# Fitting an antibody to the loops of ribosomal protein uS9

How do you hold on to a surface made mostly of loops, where acids and bases sit side by side and hydrophobic side chains are scarce? A charge that suits one neighbor may repel the next, and every polar group taken out of water needs a new partner. That was the problem posed by this site on uS9, a protein of the small bacterial ribosomal subunit.

Here was the target: MAAVVEEALGTGRRKTSVARVRVRAGSGKITINSRELDEFFRVPQDRNAVLAPLDHCEVRENVDVIIRVHGGGTTGQAGACMQGIARALMKHDSDLEPKLRERNFLSRDSRMKERKKPGLHGARRGTQFSKR

And here was the starting antibody Fv: VH: DVQLQESGPSLVKPSQTLSLTCSVTGDSITDGYWSWIRKFPGNRLEYMGYVSYDGSTLYNPSLKSRISITRDTSKNQYYLDLNSVTTEDTATYYCANRALEYWGQGTLVTVSA VL: DIVLTQSPATLSVTPGNSVSLSCRASQSVGLRLHWYQQKSHESPRLLIKYARILASGIPSRFRGRGRGTRFRLSINSVETEDFGMYFCQQSKSKLYTFGGGTKLEIK

Folding the sequences together gives this model.
């Protein structure tokens, strides 16, 4: 059954990037590590990835999104944010689940990222992984 | 603490342009979406439109040929212009955020000869 | 446009009694229906978000329920400060619309 909660949390991951996302009923504000969206993600492709779940669900102007993201490069961070937003949105408003599944925002898209296999070795970038 | 405050003339003559300013403190208009609403005599509320963080707008179709919502990010202000007013535009005008959670105090604008 | 119809137009109540106000939408708005109180000479005050969520600082005697096209606002044990106008508003459409209001007055 349909439910809306004021605030919901979602975690997204892409490669070594982790995004902790908080979604609230709000007025279309987006903050990433205390910066505005355009300030944090300067590449349009990355910004569009972050906005994609919000735009597809048609809730862009109706929620505030607060993100803490770390690890990896900006493209990986944008993917992590996208997944985290989708997961938070579903918890925020369960009626959004069909739309979120329509574009595979809630699950991995094998065409959009590498398989998680032993062949990736977990090659280590030690200093970045040890920093939180 | 977000605060919004309307300012502008309280009396406008028919056929003129009604111009109002919303001053925002405690938040930046370069983020989010920012609204104008009016309340007619008789308690009817009408959403007039918004300006967004990137300057894009939404206007109520009933006002589209007459309404303009603009902003000045250096002053953290946004503006309502309503052209060619008639006595039917007499109302209390409010600015508010998109969620309609924070409202200005409202300003009564009377359109009268 | 999504039309919101509020009933009754006026509701008279003795303080201490409970009341329920109605809002009907011309098409489904899901849970995207919000309630406001407006007292004389004040700006609207958000009471209920998304049909059922109590806004910050709003007393627990206020309660919202409903989804789709039929919504109610309940006030348990009305207090003297509760008298005034009540409006519903939908945010399903980019163009927000408001109900015509219910005046809550002392009986």
């Amino acid at each position: 059954m349909a439910a809306v909660v004021e605030e919901a949390l979602g975690t997204g991951r892409r490669k070594t990037s982790v995004a902790r996302v908080r979604v609230r009923a709000g007025s279309g504000k987006i903050t990433i590590n205390s910066r505005e969206l355009d300030e944090f993600f300067r590449v349009p492709q990355d910004r569009n990835a972050v906005l994609a779940p919000l735009d597809h669900c048609e809730v862009r102007e109706n929620v505030d999104v607060i993100i803490r993201v770390h690890g990896g490069g900006t493209t990986g961070q944008a993917g992590a944010c996208m997944q985290g937003i989708a997961r938070a949105l579903m918890k925020h408003d369960s009626d959004l689940e069909p739309k979120l599944r329509e574009r595979n925002f809630l699950s991995r898209d094998s065409r959009m990222k590498e398989r998680k296999k032993p062949g990736l070795h977990g090659a280590r970038r030690g200093t970045q992984f040890s920093k939180r | 603490d977000v605060q919004l405050q309307e300012s502008g003339p309280s009396l406008v003559k028919p056929s003129q342009t009604l111009s109002l300013t919303c001053s925002v403190t405690g938040d930046s208009i370069t983020d989010g979406y920012w609204s104008w609403i009016r309340k007619f005599p008789g308690n009817r509320l009408e959403y007039m439109g918004y300006v967004s963080y990137d300057g894009s707008t939404l206007y109520n179709p009933s006002l589209k040929s007459r309404i303009s919502i603009t902003r000045d990010t250096s002053k953290n202000q946004y503006y309502l212009d309503l052209n060619s007013v008639t006595t039917e535009d007499t109302a209390t005008y409010y600015c508010a955020n998109r969620a309609l959670e924070y409202w200005g105090q409202g300003t009564l604008v009377t359109v009268s000869a | 446009d999504i039309v919101l119809t509020q009933s009754p137009a006026t509701l008279s109540v003795t303080p201490g009694n409970s009341v329920s106000l109605s809002c009907r939408a011309s098409q489904s708005v899901g849970l995207r229906l919000h309630w406001y109180q407006q007292k004389s000479h004040e700006s609207p005050r958000l009471l209920i978000k998304y049909a059922r969520i109590l806004a910050s600082g709003i007393p627990s005697r206020f309660r919202g329920r409903g989804r789709g096209t039929r919504f109610r606002l309940s006030i348990n044990s009305v207090e003297t400060e509760d008298f005034g106008m009540y409006f519903c508003q939908q945010s399903k459409s980019k163009l927000y619309t408001f109900g015509g209001g219910t005046k809550l007055e002392i009986k």

All the structures and binding effects here came from computation, and none was measured. Residues are numbered sequentially along each chain, with antibody residues marked VH or VL. In each round, a script made a few swaps in the parent sequence, meaning the best design up to that point.

## The VL loops and the VH aromatics

Round 1 combined VH Y53D, VH N97Y and VL R32I. In the parent, VH Y53 lay against target R60, VH N97 hydrogen-bonded to target S27, and VL R32 formed a salt bridge with target D93. When binding was evaluated, the swaps were predicted to hurt it badly. No reliable pose emerged, so there were no new contacts to inspect. Giving up an aromatic surface, a small polar group and a charge together may have been too much.

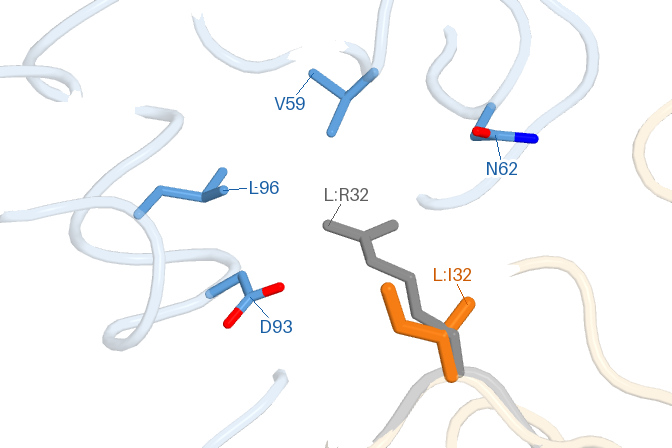
VL R32I, overlaid on the parent's pose near target V59, N62, D93 and L96, with the old side chain gray, the new one orange and target residues blue. The close-ups each come from a single predicted structure, whose polar contacts are dashed; some don't hold up in repeat predictions, and the text doesn't count them.

Round 2 tried VH S28T and VL I53L. The VH serine only grazed target K29 and E36, while the VL isoleucine rested on target V4, V5 and E6. With these introduced, what we saw was tighter predicted binding, and both entered the parent sequence. The threonine still made only glancing contact, and the leucine kept V4 and V5. The contacts offered no clear explanation for the gain.

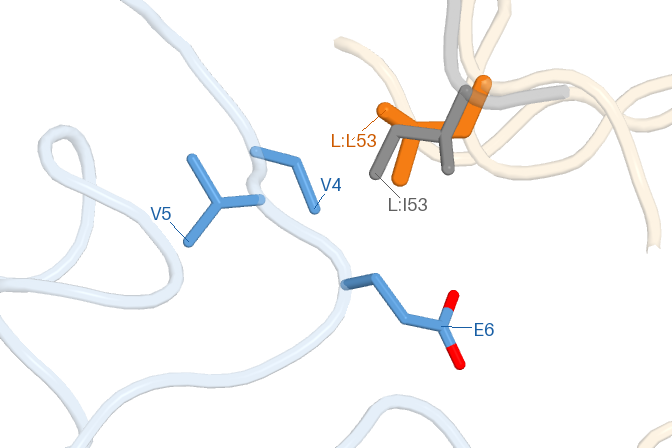
VL I53L beside target V4, V5 and E6.

Round 3 brought in VL R32Y and VL Y50W. In this parent's model, VL R32 merely brushed target V59, D93 and L96. VL Y50 packed against target V4 and A25 and hydrogen-bonded to the backbone of N62. The pair came out far behind the parent sequence in the prediction.

The new tyrosine hardly engaged, and the tryptophan sat against target R24, A25, V63 and H92, without the V4 contact or the N62 bond. VL L31 also lost target A3, although VH R98 gained a salt bridge to target E61. The larger ring may have unsettled the packing on the target's N-terminus, but the lost arginine could also have mattered.

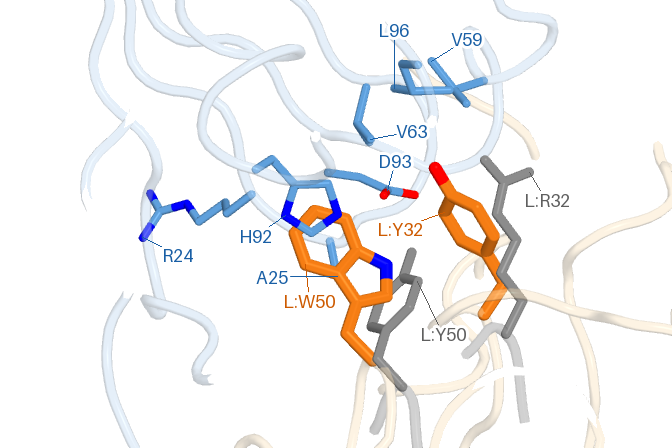
VL Y50W and VL R32Y with target R24, A25, V59, V63, H92, D93 and L96.

Round 4 made VH Y33K and VH Y53Q. VH Y33 had a backbone-to-backbone hydrogen bond with target S27 and packed against G28, R60 and E61, and VH Y53 also leaned on R60. Checked in silico, this looked like a major downgrade, with no trustworthy pose. Flexible polar chains probably made poor substitutes for flat rings, which can cover a glycine or the stem of a charged side chain.

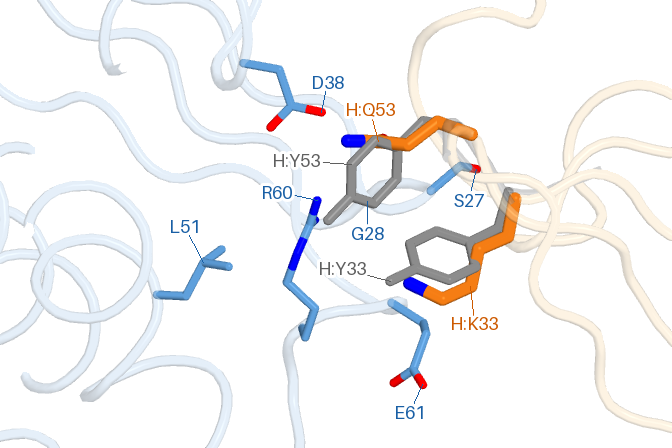
VH Y33K and VH Y53Q, overlaid on the parent's pose near target S27, G28, R60 and E61.

## CDR-H1 and the target loop around K29

Round 5 paired VH T28V with VH D31G. The threonine sat at the fringe of target K29 and E36. The aspartate packed and formed a salt bridge with K29 and hydrogen-bonded to the backbone of target I30, while lying near the like charge of E36. On a quick pass, the swaps seemed to hurt predicted binding.

Both new residues bonded to K29 through their backbones, and VH Y33 gained a hydrogen bond to target R60. But the salt bridge and the I30 bond went, as did the bonds from VH T30 to target E36 and from VL Y50 to target N62. Removing the side chain at VH 31 likely cost more than the new bonds repaid.

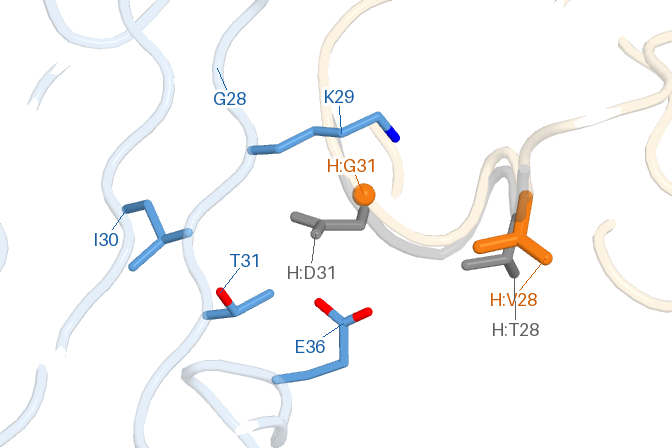
VH D31G and VH T28V beside target G28, K29, I30, T31 and E36.

Round 6 took VH D27T, VL L31I and VL K49R. VH D27 had formed a salt bridge with target K29, VL L31 had packed on target A3 and V4, and VL K49 had paired with target E6. The evaluation predicted serious harm to binding and gave no dependable pose. The lost acid was one suspect, though even the conservative VL swaps changed shape and reach.

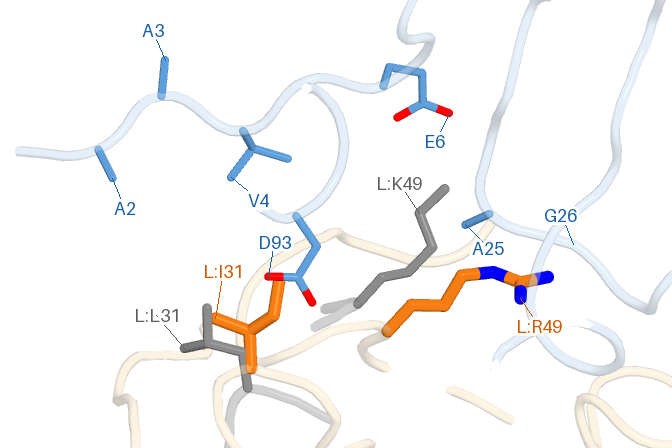
VL L31I and VL K49R with target A2, A3, V4, E6 and D93.

Round 7 combined VH D31E, VH Y50L and VL Y50R. VH D31 held target K29 and I30, VH Y50 packed on and hydrogen-bonded to target E61, and VL Y50 contacted target V4, A25 and N62. Once these went in, we saw much looser predicted binding, and the model could not place the antibody with confidence. Losing both tyrosines was a plausible cause, and the longer acid may have fitted poorly beside target E36.

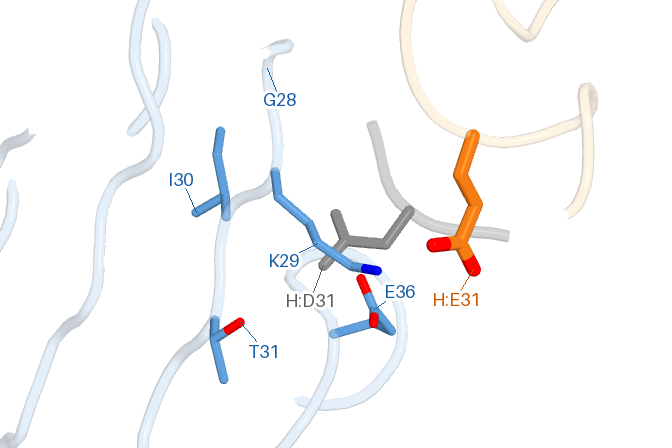
VH D31E beside target G28, K29, I30, T31 and E36.

Round 8 tested VH D31V, VH Y33K and VL Y96Q. The VH residues had spanned the target from S27 to I30, with the tyrosine also covering R60 and E61, and VL Y96 had hydrogen-bonded to target N62. The variant was computed to fall far behind the parent sequence, without a credible pose. Valine's side chain cannot hydrogen-bond, and more aromatic surface had gone, so several losses may have added up.

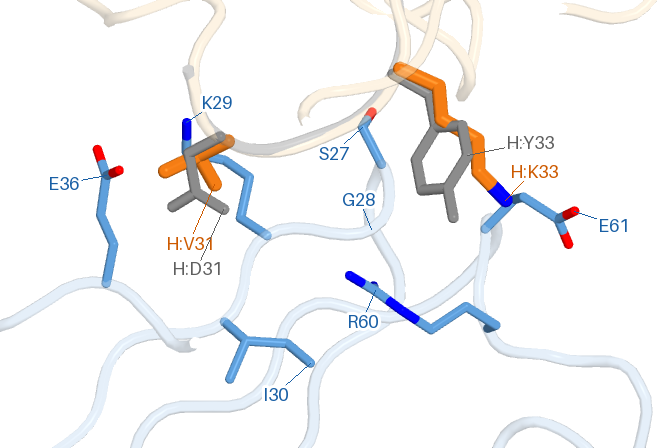
VH Y33K and VH D31V, overlaid on the parent's pose near target S27, G28, K29, I30, R60 and E61.

Round 9 used VH Y33Q and VH Y53Q, replacing the rings that lay over target G28, R60 and E61. In silico, it looked like a steep downgrade, and the pose was again uncertain. Since a neutral residue at VH 33 did not rescue the pair, lysine's charge probably was not the whole story in round 4. The missing rings were the common thread, though neither was replaced alone.

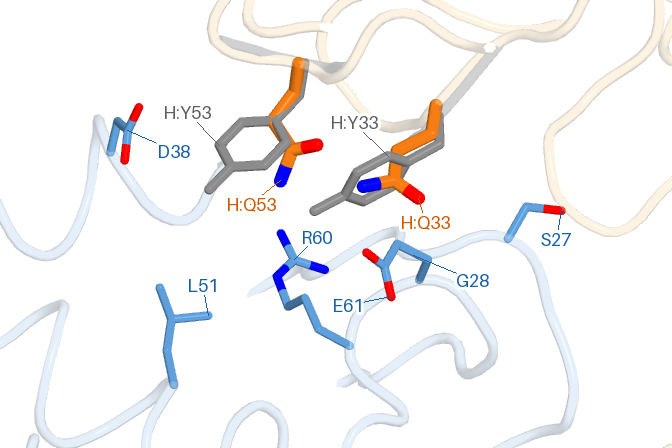
VH Y33Q and VH Y53Q, overlaid on the parent's pose near target S27, G28, R60 and E61.

Round 10 introduced VH D27W, VH T28F and VH A99T. The aspartate had paired with target K29, and the threonine had barely reached K29 and E36. The alanine had nestled against target G26, its backbone bonded to S27. A quick calculation suggested great damage to binding and yielded no convincing pose. Crowding was a possible reason, since every swap added bulk near the same target loop.

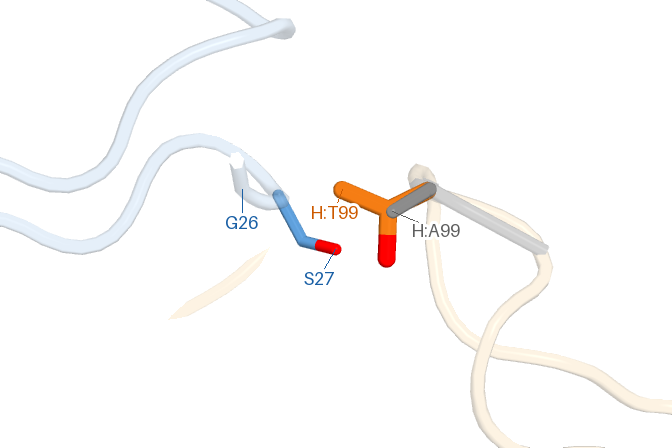
VH A99T, overlaid on the parent's pose beside target G26 and S27.

## The charged rim of the site

Round 11 made VH D31N and VH D54E. VH D31 sat between the opposing charges of target K29 and E36, and VH D54 had no lasting contact. Binding was evaluated, the pair was predicted to help, and both swaps joined the parent sequence.

The asparagine gave up the salt bridge but kept the I30 backbone bond and packed on both K29 and E36. The glutamate reached target R60 for a salt bridge, although it also approached the acidic target D38. VH Y33 and Y53 traded packing on R60 for hydrogen bonds to it. Relief of the repulsion with E36, the new salt bridge, or both could have explained the gain.

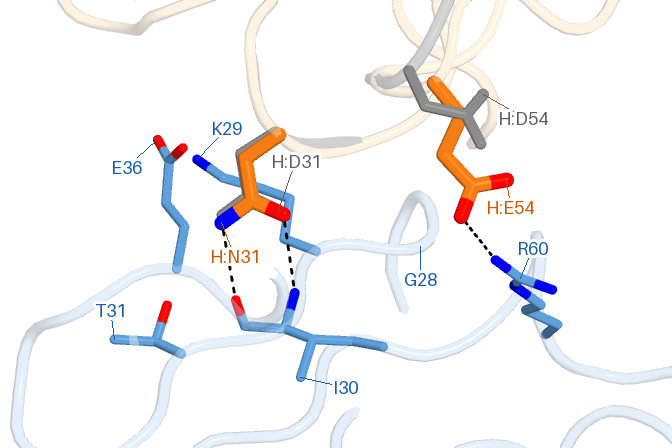
VH D31N and VH D54E with target K29, I30, E36 and R60.

Round 12 combined the reversion VH N31D with VH A99G. The asparagine had touched target K29, I30 and E36, and the alanine target G26 and S27. With these changes, what we saw was far looser predicted binding.

The aspartate kept K29 and I30 but no longer packed on E36, and the glycine kept the S27 bond but lost G26. Elsewhere, VL R67 lost a salt bridge to target D95, and VH E54 was no longer close to target D38. Earlier parents had accommodated the aspartate, so the missing methyl group and a floppier CDR-H3 may well have contributed.

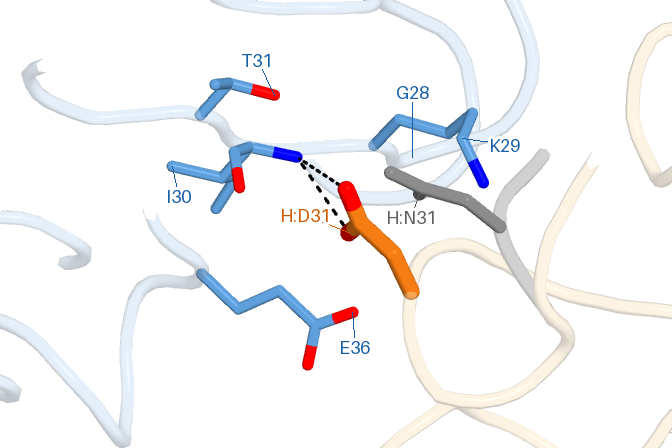
VH N31D beside target G28, K29, I30, T31 and E36.

Round 13 tried VH E54P, VH N97D and VL L31K. VH E54 had paired with target R60 near D38, VH N97 had packed and bonded with target S27, and VL L31 had rested on target A3 and V4. In the prediction, this set came out ahead, and it became the parent sequence.

The lysine formed salt bridges with target D93 and D95 and hydrogen-bonded to the backbone of A2, while VL R32 let go of D93. The aspartate kept the S27 bond. The proline made no persistent contact, and VH Y53 lost its bond to R60. VH W34 now packed on target K29, and VL R52 on target A3. Matching the acidic patch was an attractive explanation, but no variant isolated the lysine. Evidently the VH 54 salt bridge was dispensable in this combination.

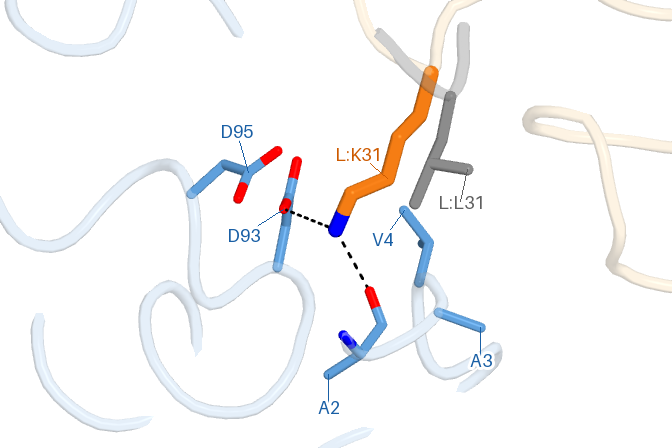
VL L31K with target A2, A3, V4, D93 and D95.

Round 14 paired VH D27W with VL R52M. The aspartate had its salt bridge to target K29, and the arginine lay against target A3. Checked in silico, it looked like a wash, so the parent stayed.

The tryptophan packed on K29, while the methionine scarcely reached A3. VH T28 gained a hydrogen bond to target E36, and VH Y50 lost its hold on target E61. Gains and losses may have cancelled. The result also suggested that VH D27W alone did not account for round 10.

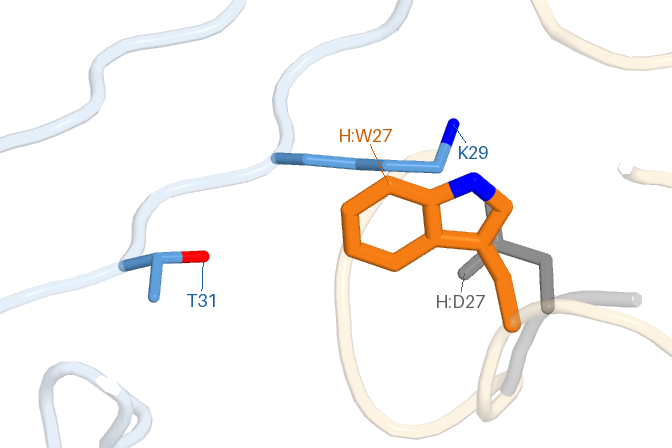
VH D27W beside target K29 and T31.

## The whole interface

The best design came from round 13. It carried VH S28T, D31N, D54P and N97D with VL L31K and I53L, and it was predicted to bind far better than the start, with a confidently modelled interface.

Its sequence was: VH: DVQLQESGPSLVKPSQTLSLTCSVTGDTITNGYWSWIRKFPGNRLEYMGYVSYPGSTLYNPSLKSRISITRDTSKNQYYLDLNSVTTEDTATYYCADRALEYWGQGTLVTVSA VL: DIVLTQSPATLSVTPGNSVSLSCRASQSVGKRLHWYQQKSHESPRLLIKYARLLASGIPSRFRGRGRGTRFRLSINSVETEDFGMYFCQQSKSKLYTFGGGTKLEIK

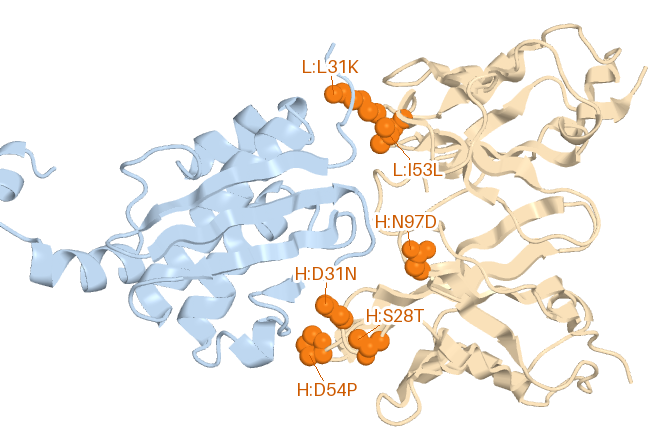
The final complex, with the target pale blue, the binder pale orange and side chains that differ from the start as orange spheres.

So what did this target want? Because swaps always came in groups, the preferences at single positions remained inferences. Along the target loop from G26 to I30, the predictions favored close polar contacts: a neutral amide at VH 31 between K29 and E36, a small hydrogen-bonding residue at VH 97, and alanine at VH 99. VH 27 could meet K29 with either an acid or a ring.

They favored keeping the tyrosines at VH 33, 50 and 53 near target R60 and E61, at VL 50 against V4 and A25, and at VL 96 by N62. They also favored positive charges facing the target's acids: VL K31 and R67 at the D93 and D95 patch, VL K49 at E6, and VH R98 and VL K94 at E61. What they argued against was trading those tyrosines for flexible chains or a larger ring, cutting contact residues back to glycine, and adding bulk at several places around the G26 loop at once.